Researcher: The target is an EthD domain-containing protein from Dothideomycetes, possibly a single domain of it, and the binder is a nanobody.

Target sequence: MAGAQVIVAYPRNKDSTFNKEYYLSTHMPLVAKYWKKHGLKSYAVTELQADAPYSYSVVMEFESYEGWGAAGGDANTKEVMEDIKNFSNEHPVLLHGNVIGRETV

Starting nanobody: QWQLVESGGGLVQAGGSLRLSCTASGFTVRDSIIGWYRQTAGNEREWVAFIFISGSTAYADSVKGRFTISRDNAKNTVYLQMNSLKPEDTAVYYCATFWTKDSAVYSWGQGTPVTVSS

Predicted starting complex, target first:
Amino acid sequence: MAGAQVIVAYPRNKDSTFNKEYYLSTHMPLVAKYWKKHGLKSYAVTELQADAPYSYSVVMEFESYEGWGAAGGDANTKEVMEDIKNFSNEHPVLLHGNVIGRETV
Amino acid sequence: QWQLVESGGGLVQAGGSLRLSCTASGFTVRDSIIGWYRQTAGNEREWVAFIFISGSTAYADSVKGRFTISRDNAKNTVYLQMNSLKPEDTAVYYCATFWTKDSAVYSWGQGTPVTVSS
């Protein structure tokens, strides 16, 4: 089944900071720990090119959009949201939707 | 500081309708992702619907075509219109947000019980 994607992107401004070591070693493992039961299957973190308006992004793959909805309702999601200040001084953009095509080439 | 208050729950016969309300204080619903969730005893909360900052909506498959989420920005309120209710819709209904345009807000209402009798 096609599933759902959730994309989080961190804005790049003059004074933006992003602790990529913390994000990879602590934050994303925390996210995976809490959201695996809601169908989070994988994530990919990208360090974006210097001229992009966002510095870092993550693409999370969920088995279903309903799983993403359930993840938002998890009591542990409060800890995930509060952890952002430990690696970023920016409020990220949140994008999400159903996957309408998927192929391996 | 941030508060969501649900109302409109009650007892209704199968096939009937109810309209739930969720009024926010401390933040604006126009700038927030607001969700409705429901919970039965002994189970985790089940996602029901989202209304996004743009005003677009998403629904769980179990309620699609029967429930409608909407908002009234002037009253700072989000609604869940529940039609064609079934006994399996019986639950405590919560509204929640975990995202606003300007911050990551995590806030839940206290819940409003809905009972659908057969």
């Amino acid at each position: 089944m096609a599933g759902a994607q959730v994309i989080v992107a961190y804005p790049r401004n003059k004074d933006s900071t992003f602790n990529k070591e913390y994000y990879l070693s602590t934050h994303m493992p925390l996210v995976a720990k809490y959201w695996k039961k809601h169908g989070l299957k994988s994530y990919a973190v990208t360090e974006l090119q210097a001229d992009a308006p966002y510095s870092y992004s993550v693409v999370m793959e969920f088995e279903s959009y309903e799983g993403w909805g359930a993840a938002g309702g998890d009591a542990n999601t409060k800890e995930v949201m509060e952890d952002i200040k430990n690696f970023s001084n920016e409020h990220p953009v949140l994008l999400h939707g159903n996957v309408i095509g998927r192929e391996t080439v | 500081q941030w508060q969501l208050v649900e109302s409109g729950g009650g007892l209704v016969q199968a096939g009937g309708s109810l309209r739930l309300s969720c009024t926010a204080s401390g933040f604006t619903v126009r700038d927030s992702i607001i969700g409705w969730y429901r919970q039965t005893a002994g189970n985790e909360r089940e996602w029901v619907a989202f209304i996004f900052i743009s005003g677009s909506t998403a629904y769980a498959d179990s309620v699609k075509g029967r429930f409608t989420i909407s908002r009234d920005n002037a009253k700072n309120t989000v609604y869940l219109q529940m039609n064609s209710l079934k006994p399996e819709d019986t639950a405590v209904y919560y509204c929640a947000t975990f995202w606003t345009k300007d911050s990551a807000v995590y806030s839940w209402g206290q819940g409003t019980p809905v009972t659908v009798s057969s």

Where do they meet?

Modeller: The site spans a helical stretch of the target from Y65 to I84, a loop and strand from H91 to H96, and K37. The nanobody's framework and CDR2 lie mostly against target residues 65 to 73, while CDR3 reaches target K78, M81 and the strand. Numbering is sequential along each chain, not an antibody scheme. All structures and binding effects here are computed predictions, not laboratory measurements.

Researcher: With that nanobody as the parent sequence, what about D to R at position 102 plus Y to E at position 106?

Modeller: The pair is computed to be unfavorable. Both sit in CDR3, where either residue at 102 only grazes target H91. Binder Y106 hydrogen-bonds to the target's D74 backbone and rests against T77 and K78; glutamate keeps only the K78 contact. Binder A60 also loses target E66. Neither substitution can be blamed individually.

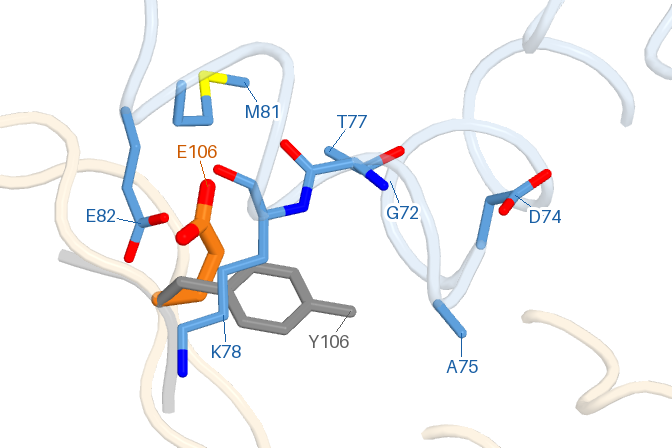
Y to E at position 106, with the old side chain gray, the new one orange, and target residues including D74, T77 and K78 blue. The close-ups each come from a single predicted structure, whose polar contacts are dashed; the text goes by what most predictions agree on, which may be fewer bonds.

Researcher: And A to S at position 58?

Modeller: That is computed to be neutral, so the parent sequence stays. Either small CDR2 side chain lies against target Y65, and the hydroxyl brings no evident gain.

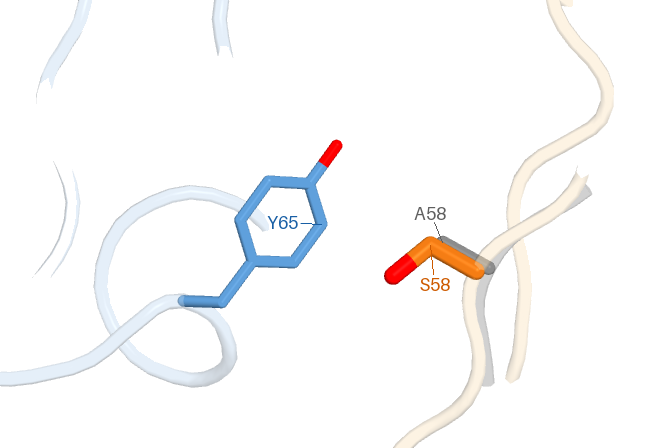
A to S at position 58, beside target Y65.

Researcher: What does Y to Q at position 106 do?

Modeller: It is computed to be favorable, and this variant becomes the parent sequence. Glutamine gives up target T77 but still touches K78, and hydrogen-bonds to the backbone of G72 as well as D74. Its flexible amide plausibly suits this exposed backbone better than a bulky ring.

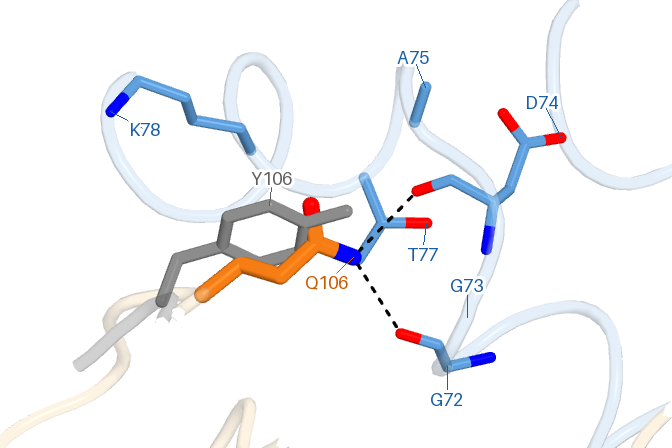
Y to Q at position 106, near target G72, D74 and K78.

Researcher: How about I to W at position 33, in CDR1?

Modeller: The substitution is computed to be unfavorable. Isoleucine only brushes target L94 and H96, whereas tryptophan presses against both and W68. However, binder F98 loses target W68, binder A104 loses target M81, and binder K101 loses its backbone hydrogen bond to target H91. The large ring may gain its contacts by displacing CDR3.

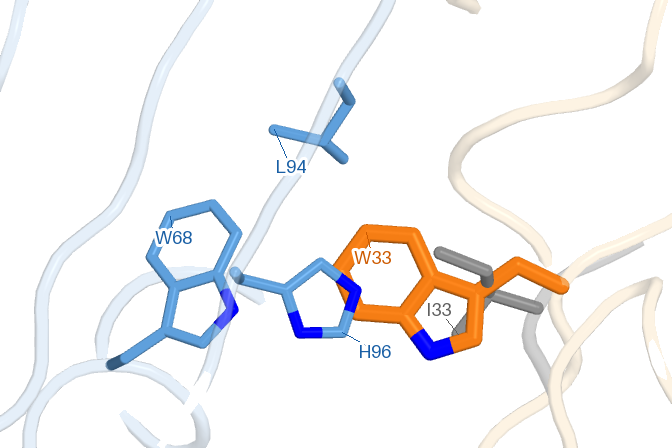
I to W at position 33, with target W68, L94 and H96.

Researcher: D to Q at position 102?

Modeller: This one is computed to be neutral and is not kept. Both residues scarcely reach target H91, so the negative charge seems to matter little.

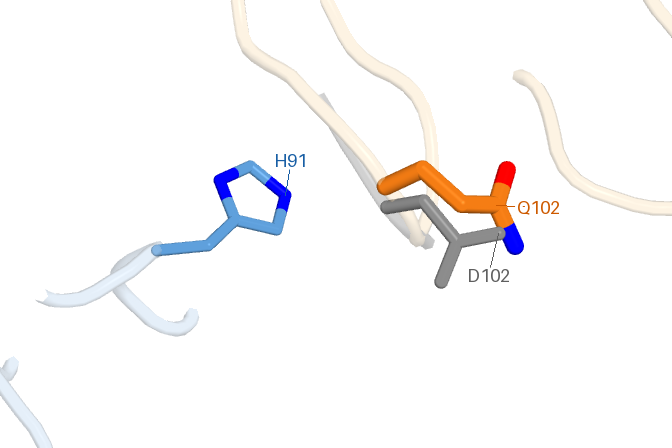
D to Q at position 102, near target H91.

Researcher: What about F to D at position 50 with A to I at position 104?

Modeller: Together they are computed to be strongly unfavorable. In the parent sequence, F50 of CDR2 covers target Y65 and G69, and A104 of CDR3 touches target M81. The variant has no reliable placement on the target. Burying a charge or crowding a small space could each be responsible.

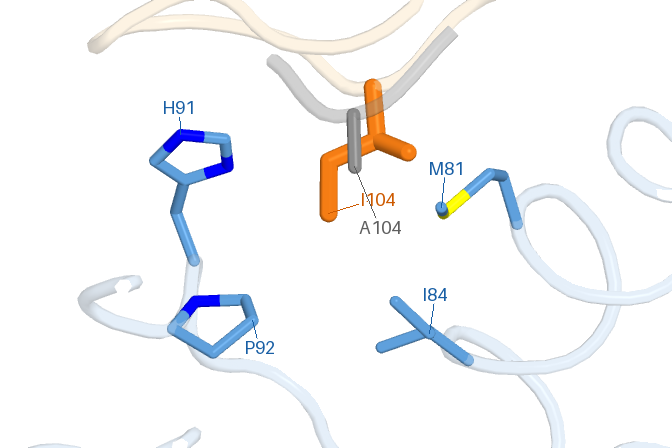
A to I at position 104, with target M81, I84, H91 and P92.

Researcher: And F to L at position 50 with A to S at position 104?

Modeller: That combination is computed to be unfavorable. Serine still meets target M81, but leucine loses Y65 and hardly reaches G69. Binder W47 gains target A70. Reduced coverage of the helix is a plausible cause, though serine may contribute.

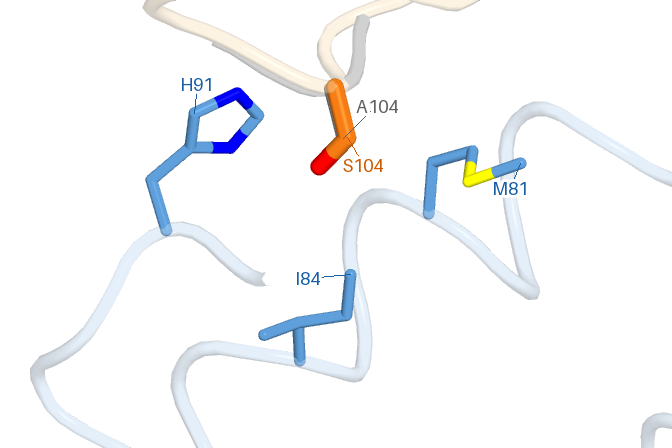
A to S at position 104, with target M81, I84 and H91.

Researcher: What comes of F to V at position 50 and K to A at position 101?

Modeller: The variant is computed to be unfavorable. Valine makes no lasting target contact, and binder W47 trades target Y65 for A70. In CDR3, alanine preserves the backbone hydrogen bond from position 101 to target H91. This again suggests that the ring at 50 matters, without isolating it.

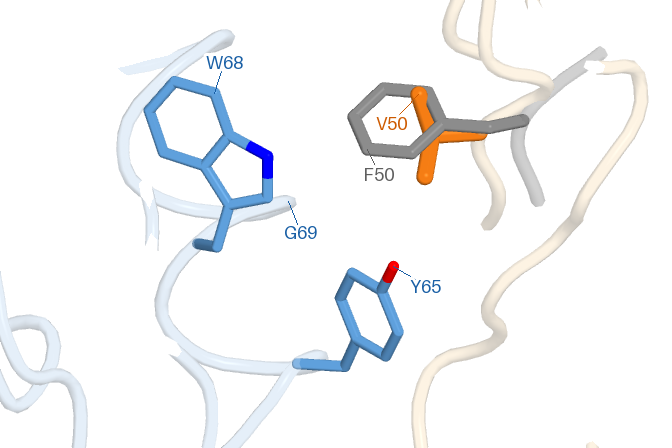
F to V at position 50, with target Y65, W68 and G69.

Researcher: S to R at position 103, together with Q to E at position 106?

Modeller: These are computed to be strongly unfavorable, leaving no trustworthy model of the complex. In the parent sequence, S103 has a backbone hydrogen bond to target H91, and Q106 bonds to the target's G72 and D74 backbone. Glutamate cannot donate hydrogen bonds as glutamine does, which may matter, but so may arginine's bulk and charge.

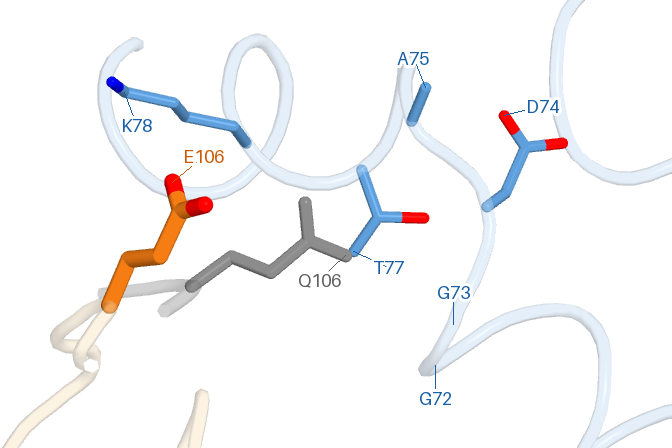
Q to E at position 106, near target G72, D74 and K78.

Researcher: How does W to L at position 99 fare with S to Y at position 103?

Modeller: This CDR3 pair is computed to be unfavorable. Tryptophan spans target M81, H91, P92 and L94, while leucine reaches only L94. Binder position 103 also loses its backbone hydrogen bond to target H91. Either loss could account for the result.

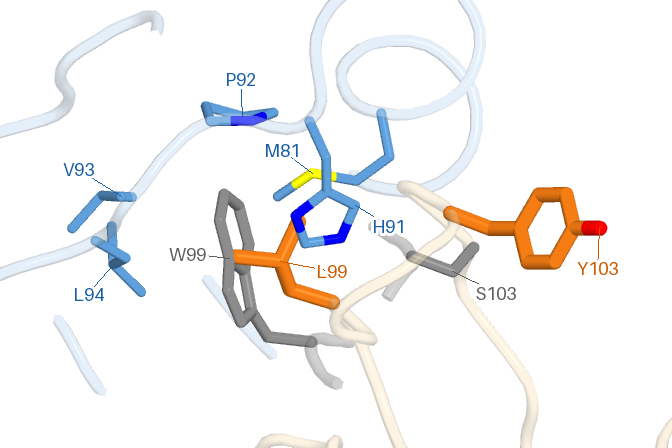
W to L at position 99 and S to Y at position 103, with target M81, H91, P92 and L94.

Researcher: What about F to T at position 52 and W to Y at position 99?

Modeller: They are computed to be strongly favorable, and both enter the parent sequence. Threonine in CDR2 touches target H96, as phenylalanine does. Tyrosine gives up packing against target M81 and P92, keeps H91 and L94, and adds hydrogen bonds to the backbone of P92 and L94. A ring with a hydroxyl seems suited to that strand, but this variant cannot divide the credit.

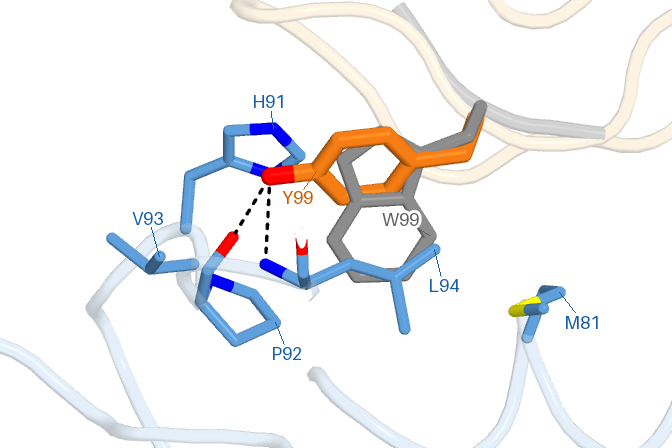
W to Y at position 99, with target M81, H91, P92 and L94.

Researcher: And F to V at position 98?

Modeller: That substitution is computed to be strongly unfavorable. Valine retains target W68 and G72 but loses M81. Next to it in CDR3, Y99 loses its contact with target H91 and its hydrogen bond to L94. Phenylalanine probably both fills the space beside the helices and steadies its neighbor.

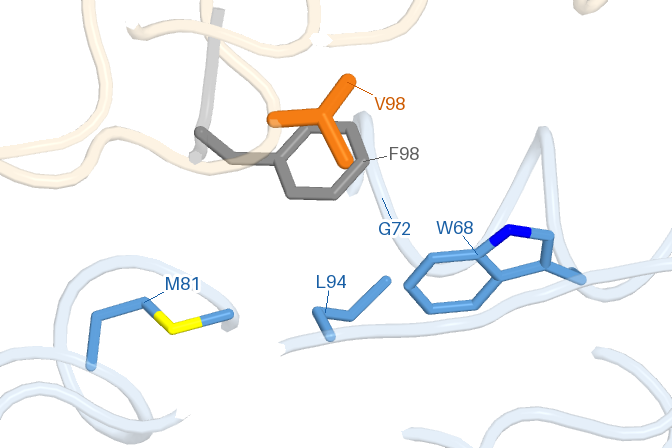
F to V at position 98, among target W68, G72, M81 and L94.

Researcher: Y to S at position 99, with S to G at position 103?

Modeller: The result is computed to be strongly unfavorable. Serine keeps none of tyrosine's packing or hydrogen bonds, presumably because its hydroxyl cannot reach as far. Glycine loses the backbone bond to target H91 and may loosen the loop. Binder I33 also loses its contact with target H96.

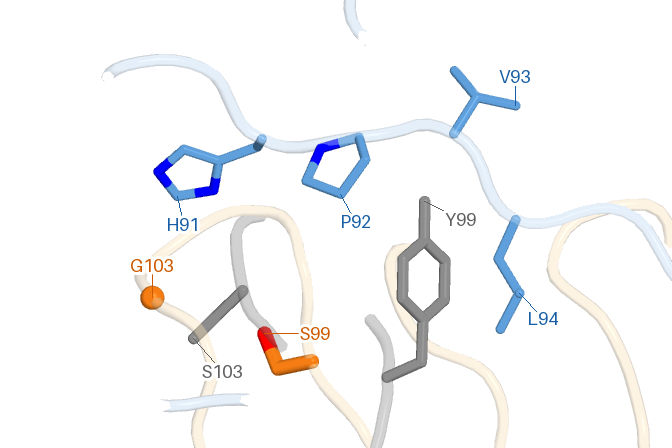
Y to S at position 99 and S to G at position 103, beside target H91 through L94.

Researcher: What does D to I at position 102 change?

Modeller: It is computed to be neutral, and aspartate stays. Isoleucine likewise only skims target H91. Binder E46 comes near the similarly charged target E66, with no evident net cost.

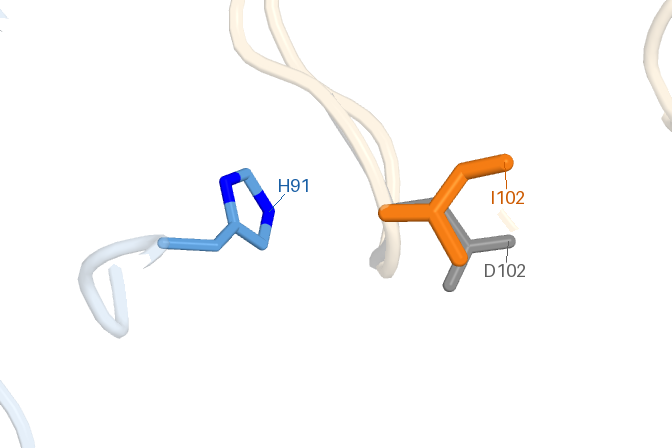
D to I at position 102, near target H91.

Researcher: How about F to R at position 50 and Y to N at position 99?

Modeller: This variant is computed to be strongly unfavorable, and its placement is too uncertain to read contacts from. It removes one ring from target Y65 and G69 and another from target H91 and L94, so it may undermine both parts of the site.

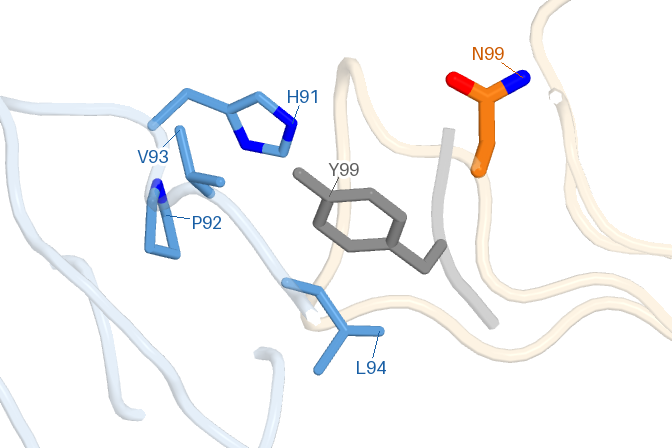
Y to N at position 99, with the variant laid onto the parent sequence's pose beside target H91 through L94.

Researcher: And T to F at position 52?

Modeller: The reversal is computed to be strongly unfavorable. Both residues touch target H96, so the contacts do not explain it. As a lone substitution, however, it shows that threonine matters to the prediction when binder Y99 is present. The earlier gain cannot simply be assigned to tyrosine's hydrogen bonds.

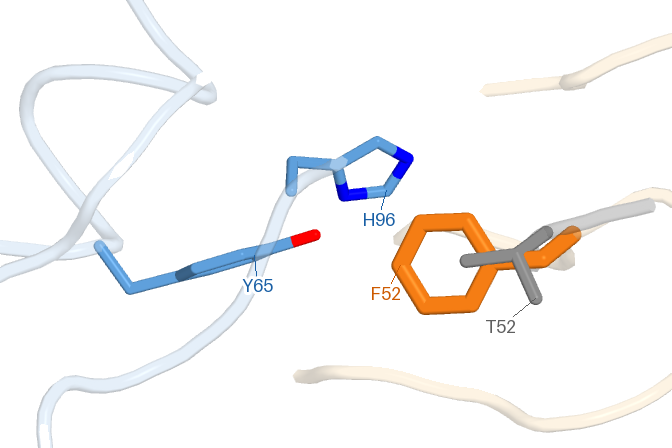
T to F at position 52, with target Y65 and H96.

Researcher: Which design is best overall?

Modeller: The one carrying F to T at position 52, W to Y at position 99 and Y to Q at position 106. Relative to the start it is computed to be strongly favorable, and its interface is predicted with confidence.

Final sequence: QWQLVESGGGLVQAGGSLRLSCTASGFTVRDSIIGWYRQTAGNEREWVAFITISGSTAYADSVKGRFTISRDNAKNTVYLQMNSLKPEDTAVYYCATFYTKDSAVQSWGQGTPVTVSS

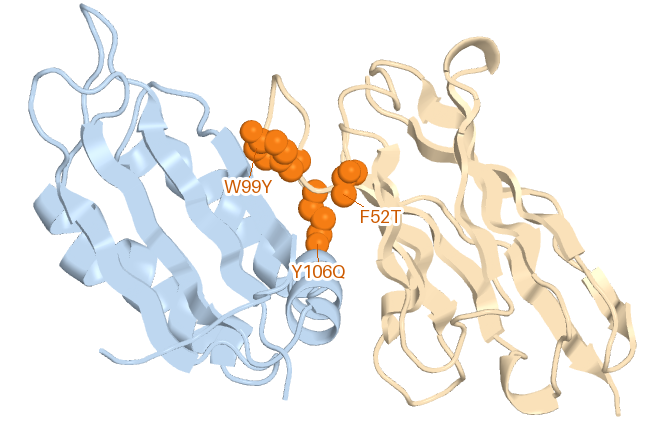
The whole final complex, with the target pale blue, the binder pale orange, and side chains that differ from the start as orange spheres.

Researcher: So what does this target want from a binder?

Modeller: The predictions favor aromatic packing on its helices and neutral hydrogen-bonding groups along its exposed backbone. That means binder F98 against target W68, G72 and M81, and binder Q106 at the backbone of target G72 and D74. Beside target H96, they prefer threonine to phenylalanine at binder position 52. They also appear to favor binder F50 over target Y65 and G69, and binder Y99 at target P92 and L94, although that evidence comes from paired substitutions.

Framework Y37, W47 and W108 add helix contacts, and binder E44 forms a salt bridge with target K37, but none of these is varied. Binder positions 100, 101 and 103 hold target H91 through backbone hydrogen bonds, while 58 tolerates serine and 102 accepts glutamine or isoleucine.

The predictions argue against valine at 98 and tryptophan at 33. With less certainty about the cause, they also disfavor nonaromatic residues at 50 or 99, glutamate at 106, and replacing the binder's S103 or A104.